The target is a helix-turn-helix domain-containing protein from Burkholderiaceae, possibly a single domain of it, with this sequence: MPVVTAARALFAHNVRHHRTRLGVSQVALAHAAGLGRNVVPNIELRASNVRLDTVNRLAVALDIDPCILLAPPTERYSVGYSERALDEVVSLNLRTLRSRLGMSQEQTAVAAGLVRNYVYKIESRNVAAITLDTLDALASALQVECWQLLV

The site spans helices and adjoining loops, and mixes small and aliphatic side chains with charged ones. The starting design is a 90-residue minibinder: MSREERRRRRNLQKIMREAERFFDALERSGKVPNAREKRRRVYRMLIQIRERNPEASGEEIVSRLGAAIAAAGIDFGGEELDFSDIEFED

Folding the sequences together gives this model.
């Protein structure tokens, strides 16, 4: 059985929850987010390691904070979301949190199971787009939850 | 989900179904530039209106959508998105 990261599981659950609460079909949500018609079904099946720009598009389309989409399920949430560059948000949070732990960029990347210079690339804005699985690995290495990297 | 929430969910579904028919036809015509982008914007407006007005009637949602489309200057090449035939649950 394939191992599904906590990030994928949380995202799938929260997208389905908020979409169904509204009564919006998967195709209609994909349209609202400017995504292809198969993107939302694949997310809800936990089959897609989407990039953070997809998380952002869905958050904007649902008019909720992306932290909510990657947090443990809750019935209380804020409505309204100003678009953010989530890769940049993660970069800033990554630097702050690893510094508090006394971890170098290289130590953080190794602890996350990523290539040695990955954190350097993120923080210097020579970024490969961050995916849900990478977000999960970074959160685990920093001993935080995924939503905390998006605050 | 309460009965009120289910009623509001069903009303949005009716609005979305009519919008889907309208935009499918608009895109098929090939006569309106950026029809797909216009669909995206309208769907996003609908979801936003519903989220920010949780107790709005179906009629109020449609009214607010019309105002939002007009304010955004979205043009459908002479076609109009019409919800007059929908019977909403209140």
């Amino acid at each position: 059985m394939p191992v599904v990261t906590a990030a994928r599981a949380l995202f799938a659950h929260n997208v389905r929850h908020h979409r169904t609460r509204l009564g919006v079909s998967q195709v209609a949500l994909a349209h609202a987010a400017g995504l292809g018609r198969n993107v939302v079904p694949n997310i809800e099946l936990r089959a897609s390691n989407v990039r953070l720009d997809t998380v952002n598009r869905l958050a904007v389309a649902l008019d909720i904070d992306p932290c909510i989409l990657l947090a443990p399920p809750t019935e209380r949430y804020s409505v309204g979301y100003s678009e953010r560059a989530l890769d940049e948000v993660v970069s800033l949070n990554l630097r702050t949190l690893r510094s508090r732990l006394g971890m170098s960029q290289e130590q953080t990347a190794v602890a996350a199971g990523l290539v040695r210079n990955y954190v350097y690339k993120i923080e210097s804005r020579n970024v490969a787009a961050i995916t849900l699985d990478t977000l999960d690995a970074l959160a685990s290495a920093l001993q935080v939850e995924c939503w905390q990297l998006l605050v | 989900m309460s009965r009120e929430e289910r009623r509001r969910r069903r009303n949005l579904q009716k609005i979305m179904r009519e919008a889907e028919r309208f935009f499918d036809a608009l895109e098929r015509s090939g006569k309106v530039p950026n029809a797909r982008e216009k669909r995206r914007r309208v769907y996003r407006m609908l979801i936003q209106i519903r989220e920010r007005n949780p107790e709005a009637s179906g009629e109020e949602i449609v009214s607010r959508l019309g105002a939002a489309i007009a304010a955004a200057g979205i043009d459908f090449g002479g076609e109009e998105l019409d919800f007059s035939d929908i019977e909403f649950e209140d």

Every statement about binding rests on a computed assessment of a modelled structure, and nothing is measured.

At the start, binder helix 2 lies across target Val24, Ala28, His31, Ala32 and Leu62 and forms salt bridges to target Arg21 and Asp63. Binder helix 1 meets target Leu22 and Gly23. Each mutant is built on and compared with the best design so far, the incumbent.

Arg39Ala, in binder helix 2, is predicted to diminish binding. The arginine rests against target His31, which a methyl side chain probably cannot cover as well. The mutant cannot be placed on the target reliably, so this reading depends on the original contact alone.

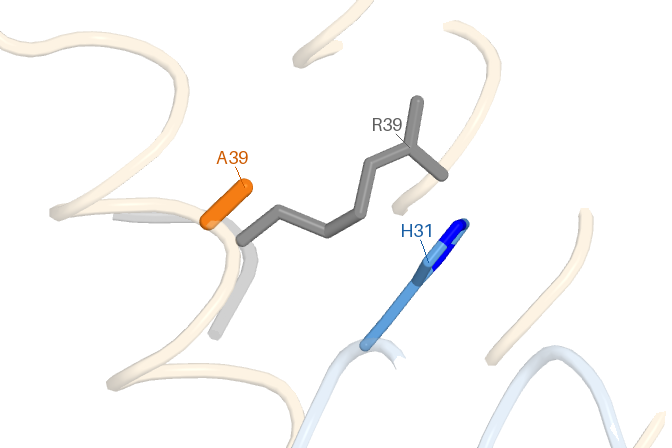
Binder Arg39Ala beside target His31, with the old side chain in gray, the new one in orange and the target in blue. The close-ups each come from a single predicted structure, whose polar contacts are dashed; the text follows the consensus of the predictions, so the two can differ.

With Arg52Lys, predicted affinity decreases. Binder Arg52, on helix 2, forms a salt bridge with target Asp63, whereas the mutant's binding geometry is uncertain. Lysine keeps the positive charge, which suggests that the reach or hydrogen-bonding pattern of the guanidinium group also matters.

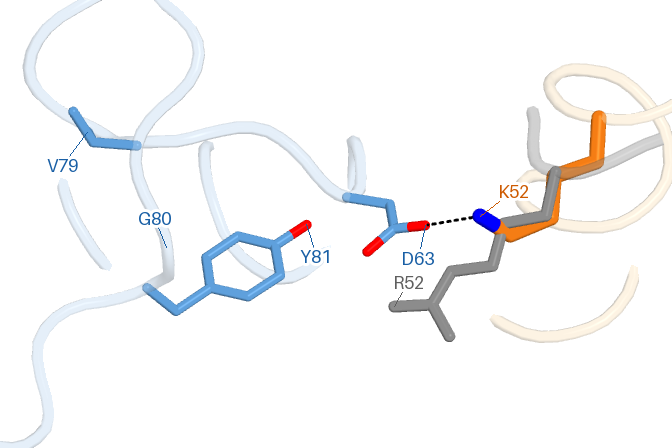
Binder Arg52Lys with target Asp63, Val79, Gly80 and Tyr81.

The Arg44Ser mutant underperforms in silico. In the starting design, this helix 2 arginine lies against target Val60 and Ala61. A small polar serine may offer too little hydrocarbon to that surface, although no dependable model of the mutant complex is available to confirm it.

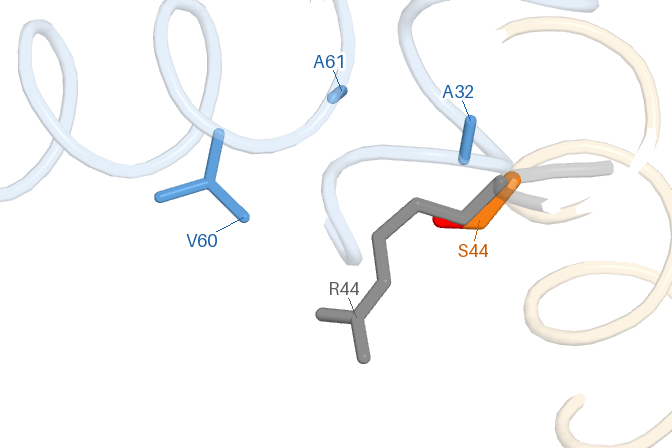
Binder Arg44Ser with target Ala32, Val60 and Ala61.

Ile47His lowers predicted affinity. Binder Ile47 projects from helix 2 onto target Val24 and Leu62, an aliphatic patch well matched to a branched hydrocarbon. The histidine's contacts remain unresolved, but burying a polar ring there without a hydrogen-bond partner is likely to be costly.

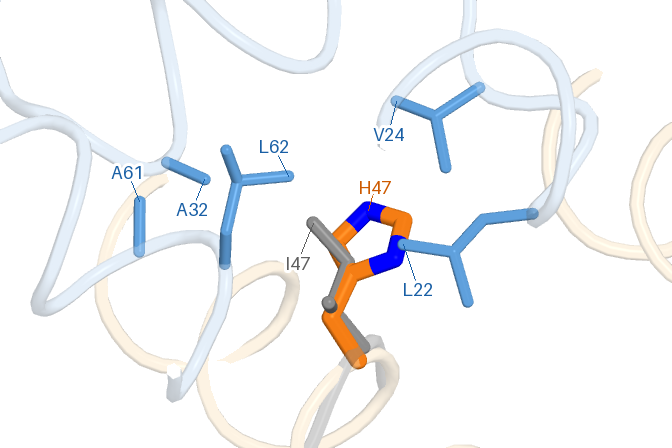
Binder Ile47His, overlaid on the incumbent's pose, with target Leu22, Val24, Ala32, Ala61 and Leu62.

The replacement Glu51Phe is predicted to diminish binding. The glutamate, on binder helix 2, pairs with target Arg21 and touches target Leu22. Phenylalanine gives up the salt bridge and presumably cannot supply another polar interaction in exchange, though the model settles on no trustworthy arrangement for it.

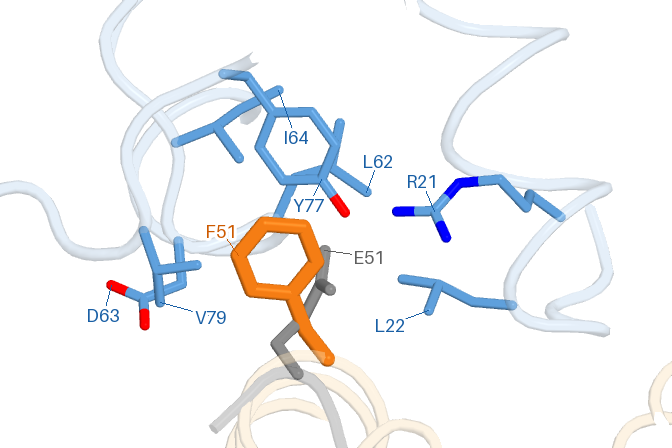
Binder Glu51Phe amid target residues including Arg21, Leu22, Asp63 and Tyr77.

Arg9Glu underperforms in silico, and the starting design remains the incumbent. Binder Arg9, on helix 1, sits against target Gly23. How the mutant docks is unclear, but a carboxylate may be poorly suited to lying against the backbone of this loop.

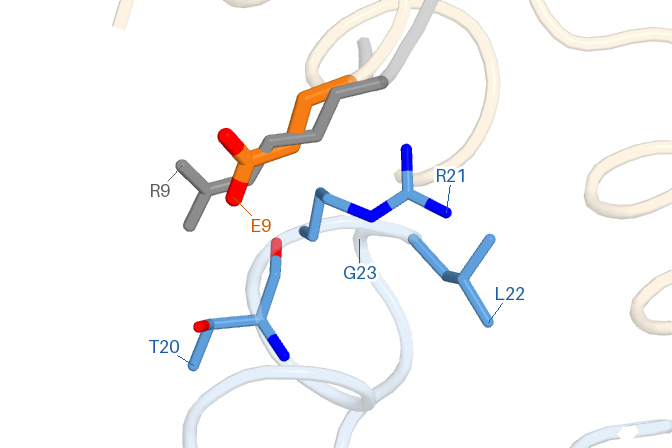
Binder Arg9Glu with target Thr20, Arg21, Leu22 and Gly23.

With Glu51Arg, predicted affinity increases greatly, and the mutant becomes the incumbent. Binder position 51 loses its salt bridge to target Arg21 but keeps its contact with Leu22. The arginine also reaches target Asp63 and Val79, and hydrogen-bonds to Tyr77 and the Leu62 backbone. Elsewhere, binder Met1 comes to touch target Arg21. The gain plausibly comes from a long, flexible side chain that covers nonpolar surface while delivering hydrogen-bond donors near an acidic residue, a combination that neither glutamate nor phenylalanine offers.

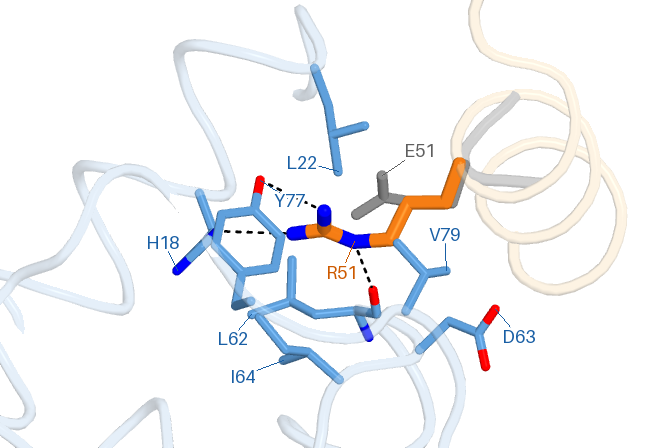
Binder Glu51Arg amid target residues including Leu22, Leu62, Asp63, Tyr77 and Val79.

Gln48Arg is predicted to boost binding and is carried forward. Both side chains at this helix 2 position only graze target Asp63, and binder Arg50 loses its contact with target Leu22, so the contacts do not explain the gain. Longer-range attraction between the added positive charge and the aspartate is one possibility.

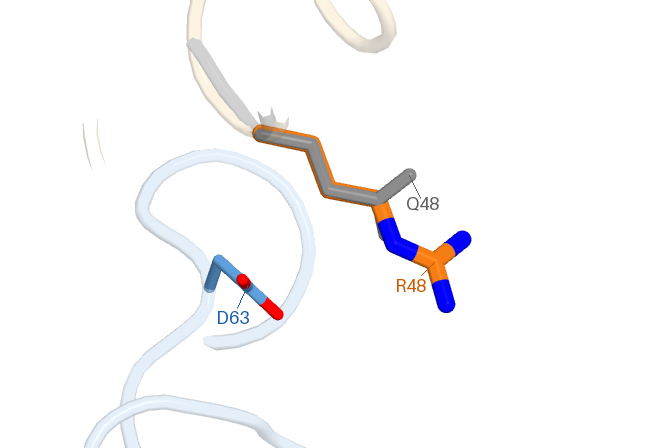
Binder Gln48Arg with target Asp63.

Glu5Asp leaves predicted affinity about the same and is not retained. Either acid on binder helix 1 forms a salt bridge with target Arg21, so the shorter side chain appears sufficient. Binder Arg44 trades target Val60 for Ala32, and binder Arg50 regains target Leu22, with no evident net effect.

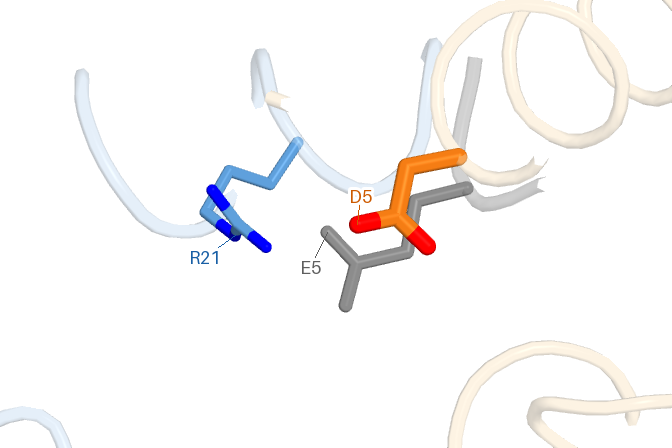
Binder Glu5Asp with target Arg21.

The Arg9Val mutant outperforms the incumbent in silico and takes its place. The arginine touches target Arg21 and Gly23, while the valine touches only Arg21. Binder Met1 loses its contact with that residue, but binder Leu12 now meets target Gly23, and binder Arg50 hydrogen-bonds to the backbone of target Arg21 and Leu22. A compact, neutral side chain may let both helices settle against this stretch, while also removing a like charge from beside the target arginine.

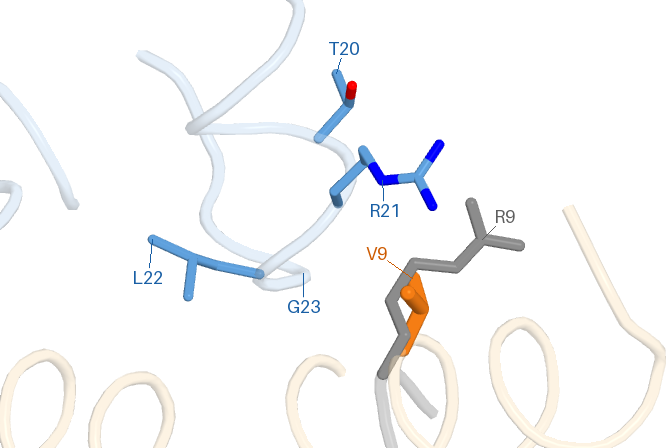
Binder Arg9Val with target Thr20, Arg21, Leu22 and Gly23.

Val9Phe is predicted to diminish binding sharply, so valine stays. The ring contacts target Thr20 and Gly23 in place of Arg21. Binder Gln13 loses target Gly23, and binder Arg50 loses its hydrogen bond to the target Arg21 backbone. The bulk seems to displace neighboring interactions, suggesting that hydrophobic character alone is not enough here.

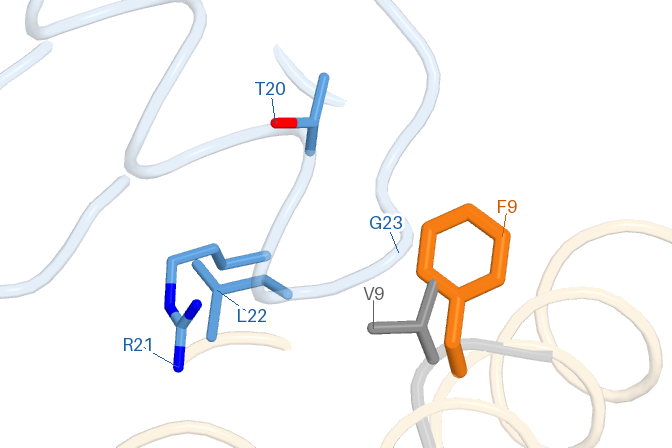
Binder Val9Phe with target Thr20, Arg21, Leu22 and Gly23.

Predicted affinity decreases steeply with Arg52Met. The salt bridge to target Asp63 gives way to a glancing contact. Binder Arg48 takes up a salt bridge with that aspartate and binder Arg51 hydrogen-bonds to its backbone, but they do not make up the loss. Together with the lysine mutant, this points to a specific preference for arginine at position 52.

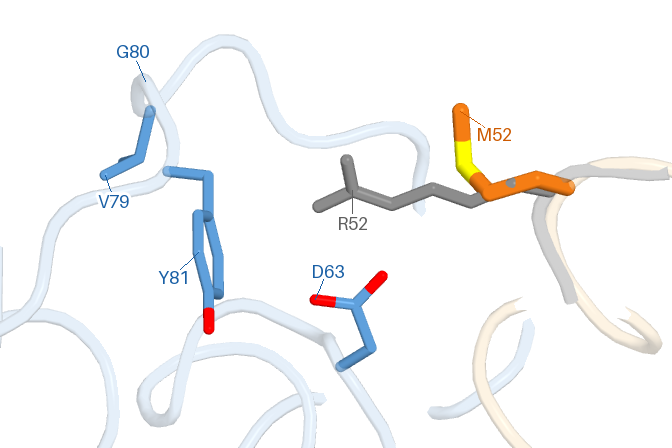
Binder Arg52Met with target Asp63, Val79, Gly80 and Tyr81.

Arg44Val performs on a par with the incumbent in silico and is not adopted. In this background, binder Arg44 only brushes target Ala32, Val60 and Ala61, and the valine sits against Ala32. A modest nonpolar contact apparently substitutes for the little that the arginine supplies.

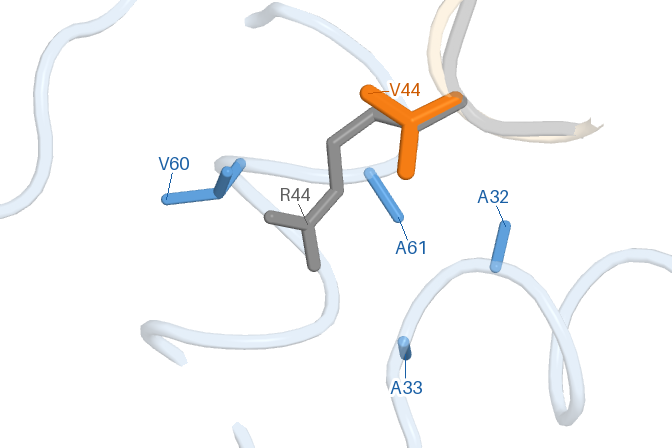
Binder Arg44Val with target Ala32, Ala33, Val60 and Ala61.

Arg39Ala, now made on the current incumbent, underperforms by a wide margin in silico. The arginine's packing against target His31 dwindles to a marginal touch, and a new hydrogen bond from the backbone of binder Arg36 to that histidine does not compensate. Both tests of this replacement suggest that position 39 needs a side chain long enough to cover the ring.

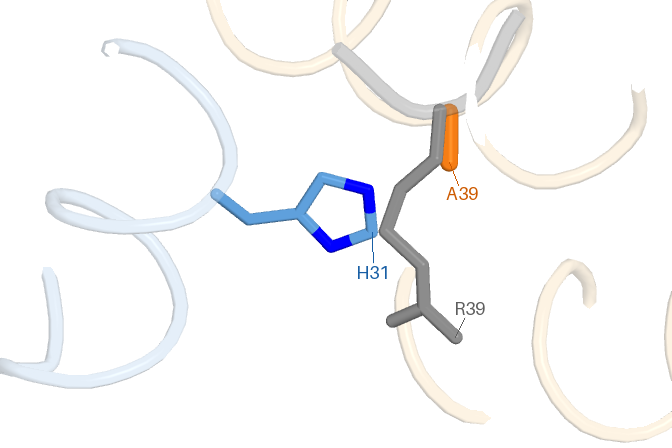
Binder Arg39Ala with target His31.

The replacement Arg44Tyr greatly decreases predicted affinity. Tyrosine presses on target Val60 and Ala61, which the arginine only skims, and binder Arg51 gains packing against target Tyr77. However, binder Ile47 loses target Leu62. The rigid ring may shift helix 2 off the aliphatic patch, so that closer contact at one position costs a more valuable contact nearby.

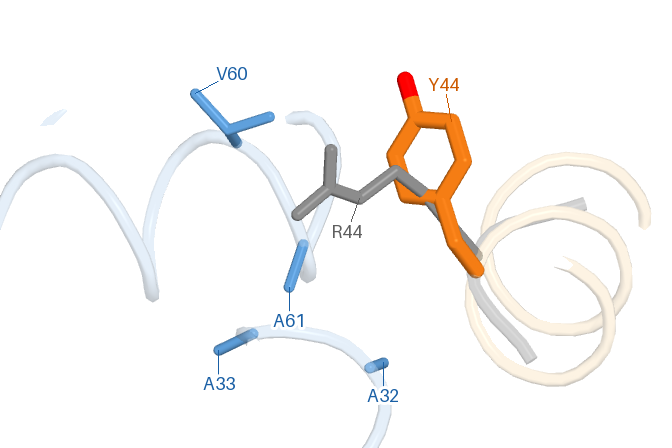
Binder Arg44Tyr with target Ala32, Ala33, Val60 and Ala61.

Tyr43Ile makes little difference to predicted binding, and tyrosine is kept. The isoleucine on helix 2 preserves contacts with target Ala28 and Ala32 but not His31. Binder Glu20 meanwhile gains a contact with target Ala28 and a hydrogen bond to target His31, which may offset the missing ring.

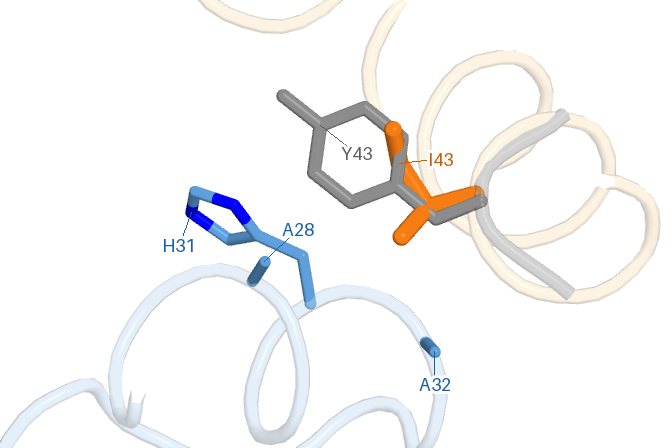
Binder Tyr43Ile with target Ala28, His31 and Ala32.

With Glu5Asn, predicted affinity is essentially unchanged, and the incumbent stands. The salt bridge to target Arg21 becomes a hydrogen bond to the backbone of the same residue. Taken with the aspartate mutant, this suggests that binder position 5 accepts several polar side chains and does not require a charge.

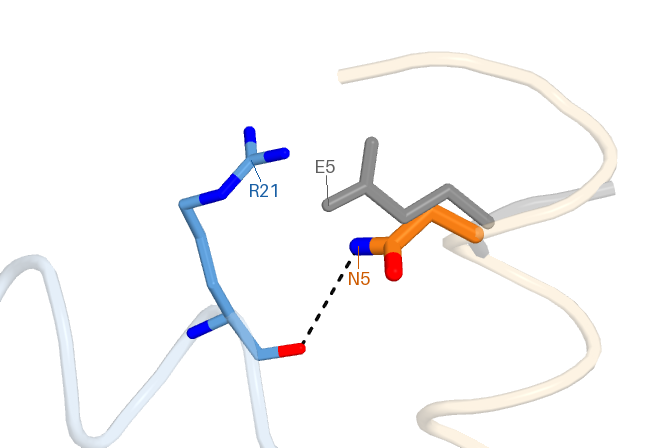
Binder Glu5Asn with target Arg21.

The Arg48Lys mutant roughly matches the incumbent in silico and is not carried forward. Lysine lies against target Asp63 more fully than arginine does, without a clear benefit. This fits the idea that positive charge matters more than exact geometry at binder position 48, in contrast to position 52.

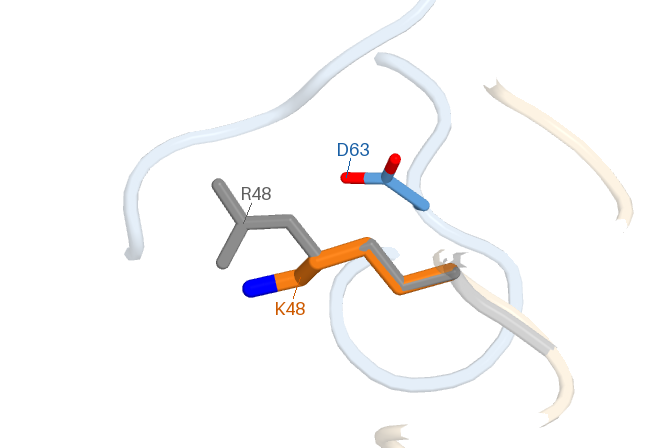
Binder Arg48Lys with target Asp63.

The best design overall carries Arg9Val, Gln48Arg and Glu51Arg. It far outperforms the starting design in silico, and its interface is modelled with confidence. Its sequence is: MSREERRRVRNLQKIMREAERFFDALERSGKVPNAREKRRRVYRMLIRIRRRNPEASGEEIVSRLGAAIAAAGIDFGGEELDFSDIEFED

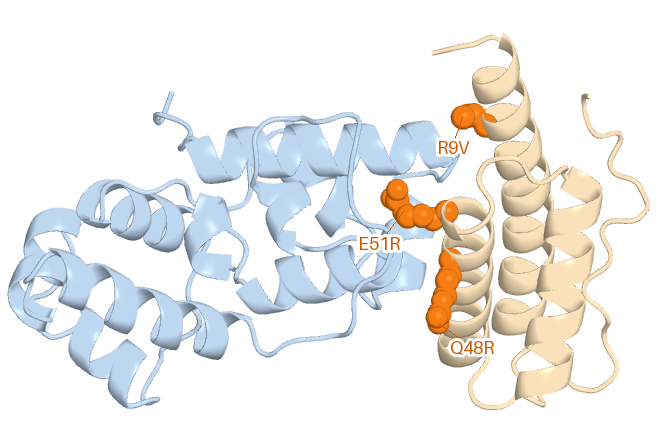
The whole final complex, with the target in pale blue, the binder in pale orange and the side chains that differ from the start as orange spheres.

The predictions favor a binder whose helix 2 carries the interface, with arginines on either side of a nonpolar center. Binder Arg51 hydrogen-bonds to target Tyr77 and the Leu62 backbone while lying against Leu22, Asp63, Ile64 and Val79. Binder Arg52 pairs with target Asp63, with arginine or lysine favored nearby at position 48. In the center, binder Ile47 covers target Val24 and Leu62, and either tyrosine or isoleucine at position 43 covers target Ala28 and Ala32. Beyond them, binder Arg39 lies against target His31. On helix 1, the predictions favor a compact valine at position 9, which accompanies hydrogen bonds from binder Arg50 to the target backbone. Binder position 5 tolerates glutamate, aspartate or asparagine, and position 44 accepts arginine or valine.

The predictions disfavor trimming binder Arg39 to alanine, exchanging Arg52 for lysine or methionine, and placing histidine at position 47, serine at 44 or glutamate at 9. They also disfavor the aromatic side chains tried at positions 9, 44 and 51. At positions 9 and 44, the ring makes contacts of its own while neighboring binder residues lose theirs, so added bulk is best judged by its modelled effect on the whole interface.